# Ranking nanobody variants against ribosomal protein mL53

The target is large ribosomal subunit protein mL53 from the fungus Wallemia, or possibly one domain of it. The binder is a 116-residue nanobody (VHH).

Target sequence: MSIFSYVTNLKLLFNPFHSSSKLCRNVLSLVPPSASTQVNVNITKRDVNSQMVLEYKNGQKLDLEVTDNLDYHSLMRQISKTPNELKLKESI

Starting nanobody: QLQLVESGGGLVQAGGSMRLSCAASGTIRYNIMGWHRQAPGKQRELVAKIFLGATGYDDSVKGRFTISRDNTKNTVYLQMNSLKVEDTAVYYCAALPVGNDEKEYWGQGTQVTVSS

Structure prediction before any mutation:
Amino acid sequence: MSIFSYVTNLKLLFNPFHSSSKLCRNVLSLVPPSASTQVNVNITKRDVNSQMVLEYKNGQKLDLEVTDNLDYHSLMRQISKTPNELKLKESI
Amino acid sequence: QLQLVESGGGLVQAGGSMRLSCAASGTIRYNIMGWHRQAPGKQRELVAKIFLGATGYDDSVKGRFTISRDNTKNTVYLQMNSLKVEDTAVYYCAALPVGNDEKEYWGQGTQVTVSS
Repeated sequence: MSIFSYVTNLKLLFNPFHSSSKLCRNVLSLVPPSASTQVNVNITKRDVNSQMVLEYKNGQKLDLEVTDNLDYHSLMRQISKTPNELKLKESI
Repeated sequence: QLQLVESGGGLVQAGGSMRLSCAASGTIRYNIMGWHRQAPGKQRELVAKIFLGATGYDDSVKGRFTISRDNTKNTVYLQMNSLKVEDTAVYYCAALPVGNDEKEYWGQGTQVTVSS
């Protein structure tokens, strides 16, 4: 079950040739083509850290700066927290 | 497993043009794709890179080489104009990892020989 069924918007700003872009490109690749999630990718030429914003179906918003020190598991834990809570509330 | 196959290399006179192709066995939409080259006795060096609409070039080829891609064919191209003898090398296509795959993918290489 994709966590993106609970994500209404995914907004990314990154330089694809900056080292911090790997996690952004990773998350982008996980969004199923059939998902209703709005995906906006903005590319910058500046040598800056990446920015990632998720908006969830319950109205919560997560706004992250993606740095070289952020690892994949920590990122996935953060972005999955709201979807996991929403999925639990939908179960009996 | 992503497979990359280069083609289009060969012998060309200095001042000439040549177009290299790199066909991928699967989608490369979110990979950083690149062309590298290795001349005899030298280290492999990045020539050009592309992600979506963003490109980057080594200074030695800027203005002469153009990287492009066709997402419908999963193919990356390198158009080489105003070729010089020092462009002689084996040219490699590469895909940087995306997703949980941390492995870089490389083609077999195609020889480009520029004669004076």

Numbering runs sequentially along each chain, not by an antibody scheme. Every structure and every binding verdict here comes from prediction rather than measurement.

The site on the target combines loop residues P16 and F17, strand residues F14 and I43, and helical residues including R25, L28, S29 and Y72. In the starting nanobody, CDR1 rests against F17, R25, L28 and S29, CDR2 covers the loop and strand residues, and CDR3 meets R25, S29 and Y72. Each step makes one or two swaps in the baseline, meaning the best design so far.

## Step 1: G56R and N100P

For the variant with G56R and N100P, the predicted verdict is beneficial. In CDR2, glycine only grazes target F17, whereas arginine is long enough to lie against it. In CDR3, proline gives up a hydrogen bond to target Y72 but stays against the ring, and binder E102 gains contact with target K22. Better coverage of F17 or a stiffer CDR3 could be responsible, so neither swap gets sole credit. Both enter the baseline.

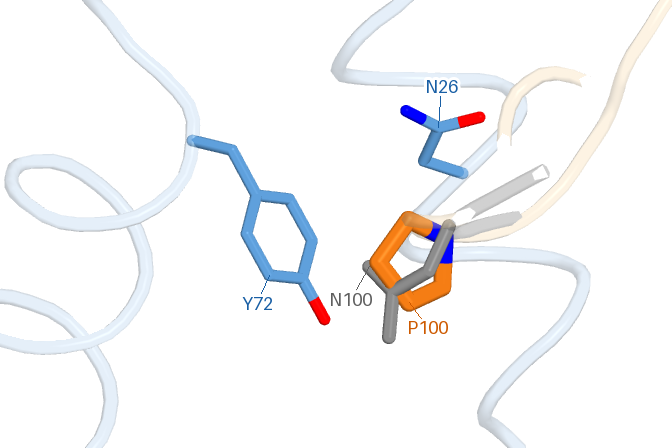
N100P beside target N26 and Y72, with the old side chain gray, the new one orange and target residues blue. The close-ups each come from a single predicted structure, whose polar contacts are dashed; some don't hold up in repeat predictions, and the text doesn't count them.

## Step 2: V98P

It seems that V98P, placed in the baseline, is favorable to predicted binding. This CDR3 valine only brushes target N26 and S29, while proline settles against S29. The backbone of binder P100 gains a hydrogen bond to target K22, and binder E102 moves its salt bridge from K22 to R25, although binder L52 loses target V41. Proline restricts the backbone and may hold the loop in a shape that suits the helical surface. The swap is kept.

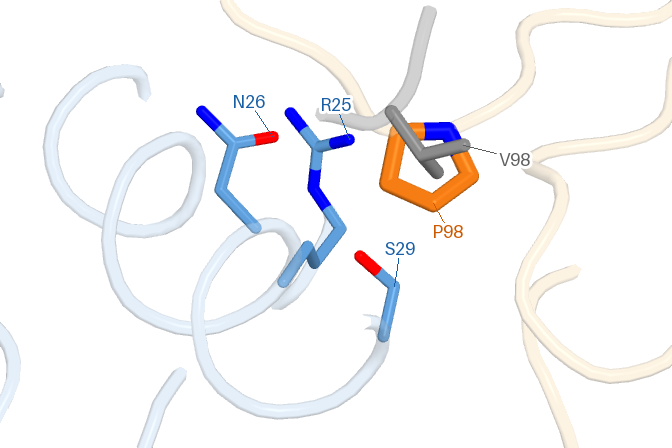
V98P with target R25, N26 and S29.

## Step 3: I32L

Where I32L is made, predicted affinity falls sharply. Isoleucine in CDR1 touches both target F17 and R25, but leucine keeps only F17. Binder F51 also loses F17, and the polar contacts gained in step 2 disappear. The two side chains are equal in size, so shape probably matters here. The baseline keeps I32.

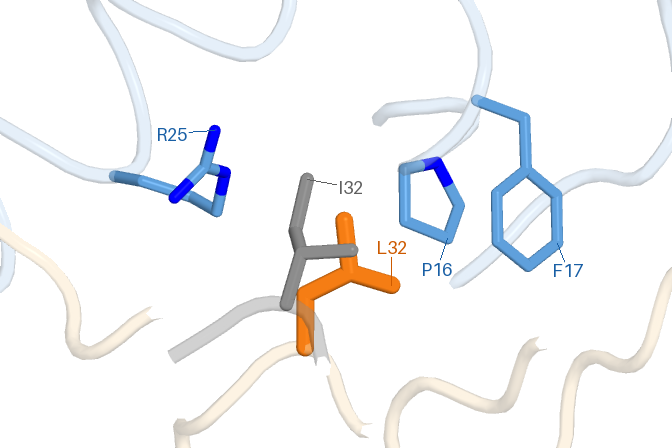
I32L with target P16, F17 and R25.

## Step 4: E102D

If E102D is made, the nanobody is expected to bind worse. Glutamate in CDR3 lies against target K22 and forms a salt bridge with R25, while aspartate pairs with K22 instead. The charge is unchanged, which suggests that glutamate's extra carbon supplies useful reach. E102 stays.

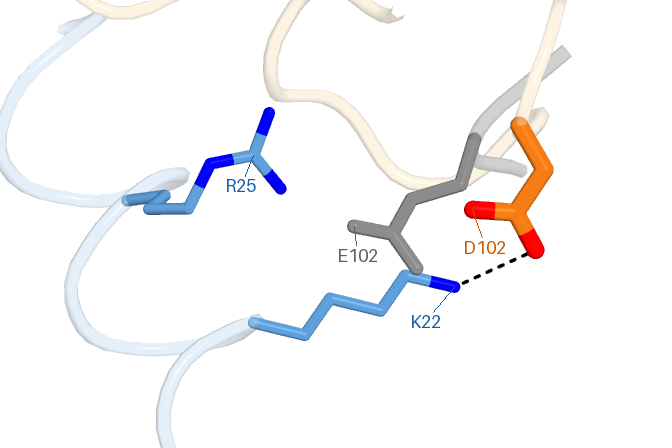
E102D with target K22 and R25.

## Step 5: I32N

The computed verdict on I32N is strongly detrimental. Asparagine keeps this CDR1 position against target R25 but loses F17, and binder P100 loses its hydrogen bond to target K22. A polar amide is probably a poor substitute for a branched hydrocarbon beside the F17 ring. The swap is dropped.

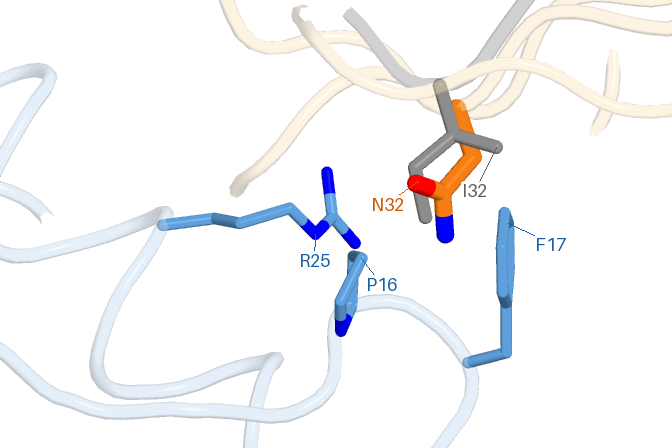
I32N with target P16, F17 and R25.

## Step 6: K103R

K103R appears unfavorable to modelled binding. Neither side chain at this CDR3 position makes lasting contact with the target, and both are positively charged. The only new contact is between binder P98 and target R25, which does not explain the decline. K103 remains.

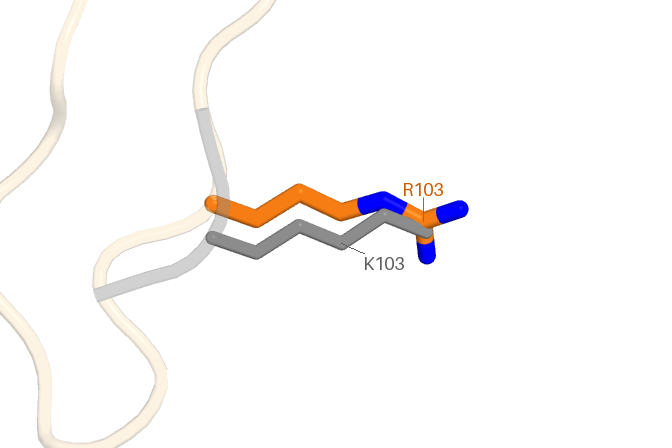
K103R, with no target residue near enough to draw.

## Step 7: I50M and T55W

Where I50M and T55W are made together, predicted affinity slips. Both CDR2 positions merely skim target F17 before and after. Tryptophan adds a glancing contact with target K45, and binder P98 meets target R25. The added bulk finds no snug fit on the target, though the loss cannot be assigned to either swap. Neither is kept.

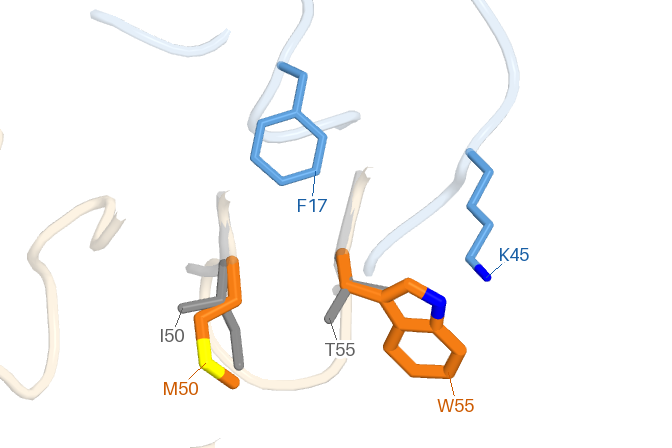
T55W and I50M with target F17 and K45.

## Step 8: K49M and R56S

If K49M and R56S are made, the nanobody is predicted to bind far worse. Both CDR2 positions still touch target F17, but serine cannot form the salt bridge that R56 makes with target D47 in this baseline. The pair also removes two positive charges, so electrostatics is a plausible cause, with each swap's share unknown. K49 and R56 stay.

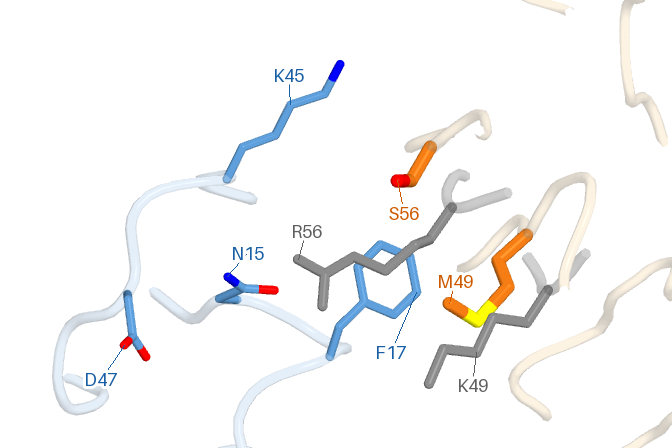
R56S and K49M with target N15, F17, K45 and D47.

## Step 9: R29I

For R29I, the predicted verdict is detrimental. This CDR1 position has no stable contact with the target as either residue, and a new contact between binder P98 and target R25 offers no explanation. An indirect effect on charge or loop shape is possible. The baseline is unchanged.

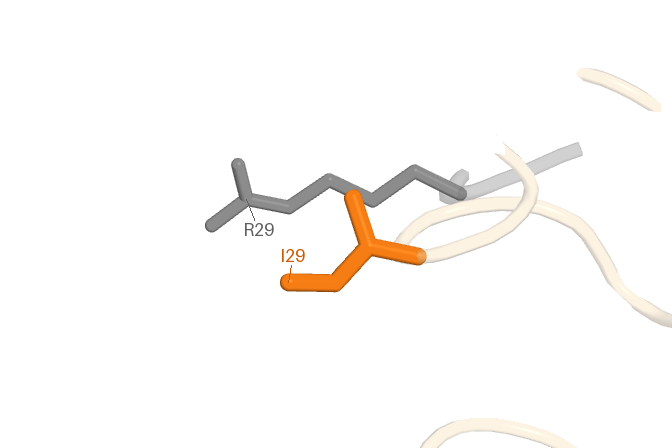
R29I, with no target residue close enough to show.

## Step 10: Y30S

It seems that Y30S is highly unfavorable to predicted binding. Tyrosine in CDR1 covers target L28 and S29. Serine keeps S29 and gains a backbone hydrogen bond to target R25, but leaves L28. Among other shifts, binder F51 loses target F17 and binder P98 loses S29. New polar contacts apparently cannot replace the packing of the large ring, and Y30 is retained.

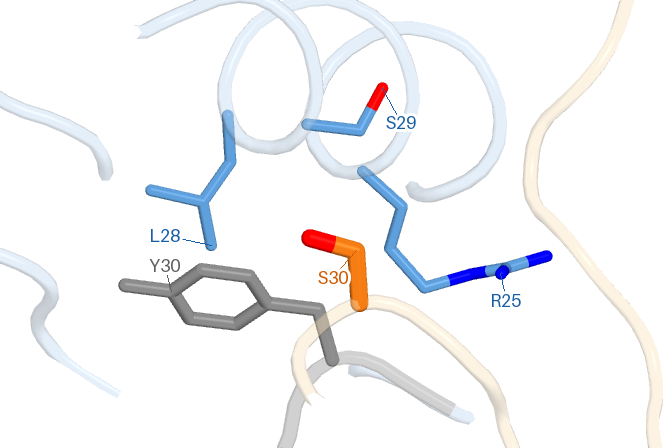
Y30S with target R25, L28 and S29.

## Step 11: G99N

With G99N, computed affinity declines. Glycine's backbone hydrogen bond to target N26 gives way to a faint touch. Elsewhere in CDR3, P100 loses its hydrogen bond to target K22, and E102 loses its packing with K22 and its salt bridge to R25. Asparagine may shift the loop at a cost that new backbone bonds from binder Y30 and L96 to R25 do not repay. G99 stays.

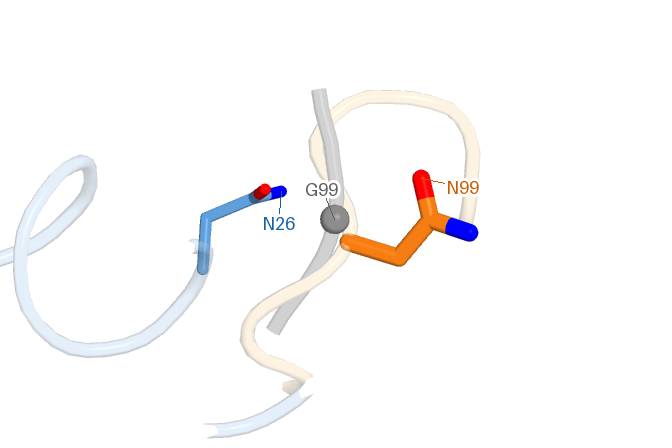
G99N with target N26.

## Step 12: F51Y

If F51Y is made, the nanobody is expected to bind better. Phenylalanine in CDR2 nestles among target F14, P16, F17, R25 and I43, and tyrosine keeps all of these except I43. Its hydroxyl may suit the partly polar surroundings of R25, but no new hydrogen bond appears, so the contacts leave the gain unexplained. Y51 joins the baseline.

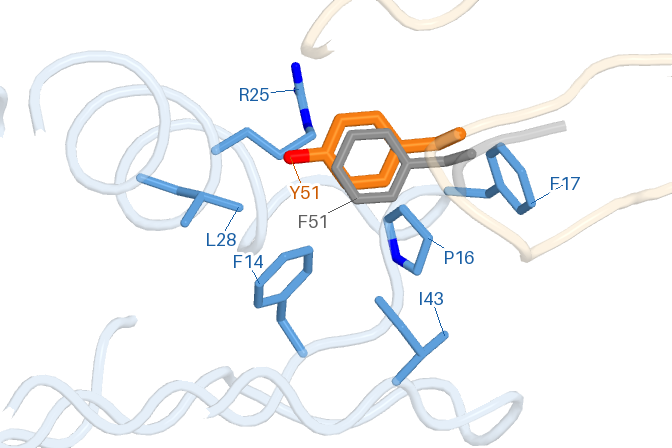
F51Y with target F14, P16, F17, R25, L28 and I43.

## Step 13: Y51L and P100F

For Y51L with P100F, the computed verdict is severely detrimental. In the baseline, Y51 in CDR2 sits among target F14, P16, F17 and R25, while P100 in CDR3 engages K22 and Y72. The variant cannot be placed reliably on the target, so its contacts are unknown. Losing the aromatic ring at 51, the proline at 100, or both could be the cause. Neither swap is kept.

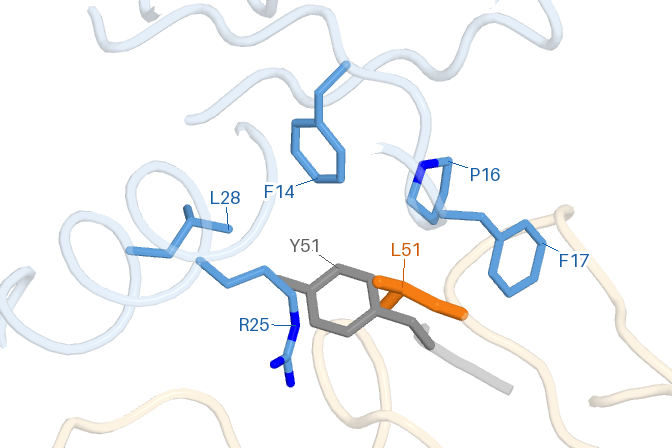
Y51L with target F14, P16, F17, R25 and L28.

## Step 14: I32P

Placed in the baseline, I32P looks very unfavorable to predicted binding. Both residues rest against target R25, so the contacts do not account for the drop. Proline lacks a backbone amide hydrogen and may distort this end of CDR1. Isoleucine stays, and its lead over leucine, asparagine and proline suggests a closely specified fit.

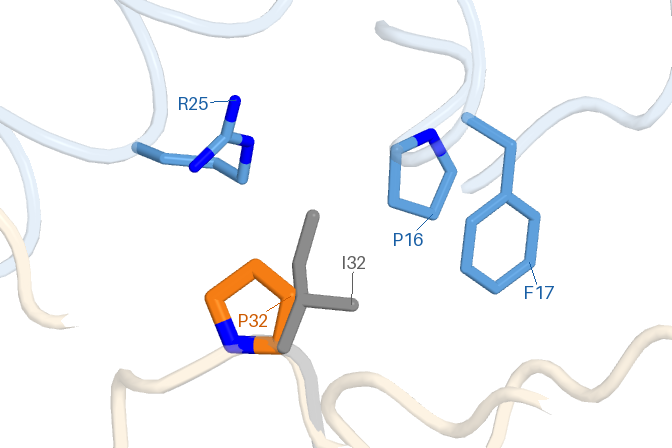
I32P with target P16, F17 and R25.

## Step 15: Y51F and P100Y

Where Y51F and P100Y are combined, modelled affinity drops steeply. Phenylalanine in CDR2 regains target I43. Tyrosine in CDR3 still lies against target Y72, but the backbone hydrogen bond to K22 is lost. Undoing step 12 probably explains part of the decline, and its size suggests that replacing proline costs something too. Both swaps are set aside.

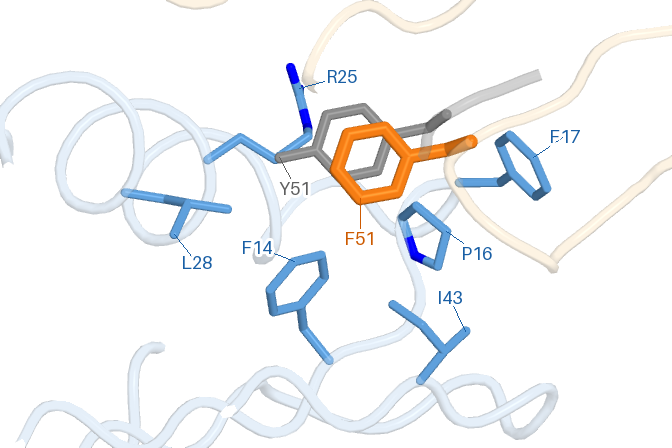
Y51F with target F14, P16, F17, R25, L28 and I43.

## Step 16: G99Q

If G99Q is made, the nanobody is predicted to bind about equally well. Glutamine in CDR3 only brushes target K22 and N26. As with G99N, the hydrogen bond to N26 goes, along with binder E102's contacts with K22 and R25. This time, however, binder P100 keeps its bond to K22 and binder I32 regains target F17, which may explain the milder result. With no clear gain, the baseline keeps G99.

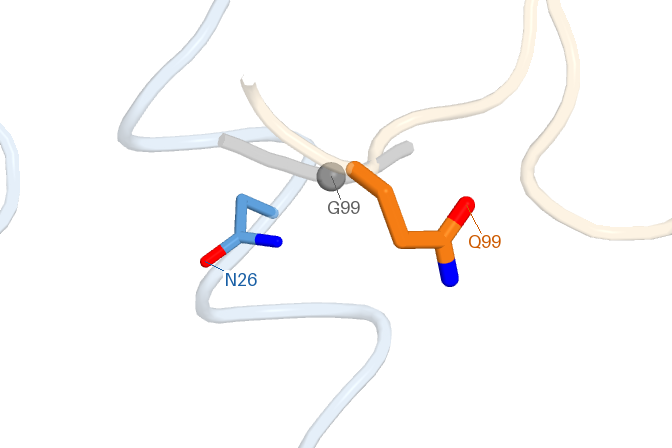
G99Q with target N26.

## What the predictions favor

The best design is the baseline from step 12, carrying F51Y, G56R, V98P and N100P. It is predicted to bind far better than the start, and its interface is modelled with confidence.

Final nanobody: QLQLVESGGGLVQAGGSMRLSCAASGTIRYNIMGWHRQAPGKQRELVAKIYLGATRYDDSVKGRFTISRDNTKNTVYLQMNSLKVEDTAVYYCAALPPGPDEKEYWGQGTQVTVSS

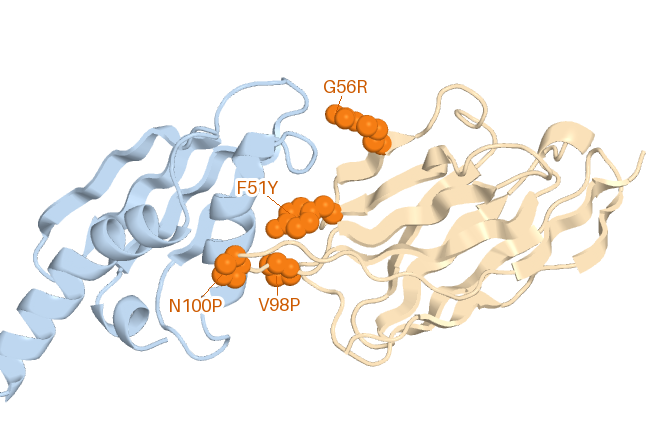
The final complex, with the target pale blue, the binder pale orange and side chains that differ from the start as orange spheres.

Around target F17 and R25, the predictions favor close, well-shaped packing: an aromatic ring at binder position 51, preferably tyrosine, and isoleucine at 32. Binder K49, A54 and R56 also surround F17, and the positive pair at 49 and 56 is much preferred to methionine and serine. Tyrosine at 30 covers target L28 and S29.

Along the helical surface, they favor prolines at binder positions 98 and 100, against target S29 and Y72, with a backbone hydrogen bond from P100 to target K22. Glycine or glutamine fits between the prolines, and glutamate at 102 can span target K22 and R25.

The changes to avoid, by these predictions, are leucine, asparagine or proline at 32, serine at 30, asparagine at 99, aspartate at 102 and probably an aromatic ring at 100. Methionine at 50 paired with tryptophan at 55 is also disfavored. Binder R29 and K103 are best left as they are, even though neither holds the target directly.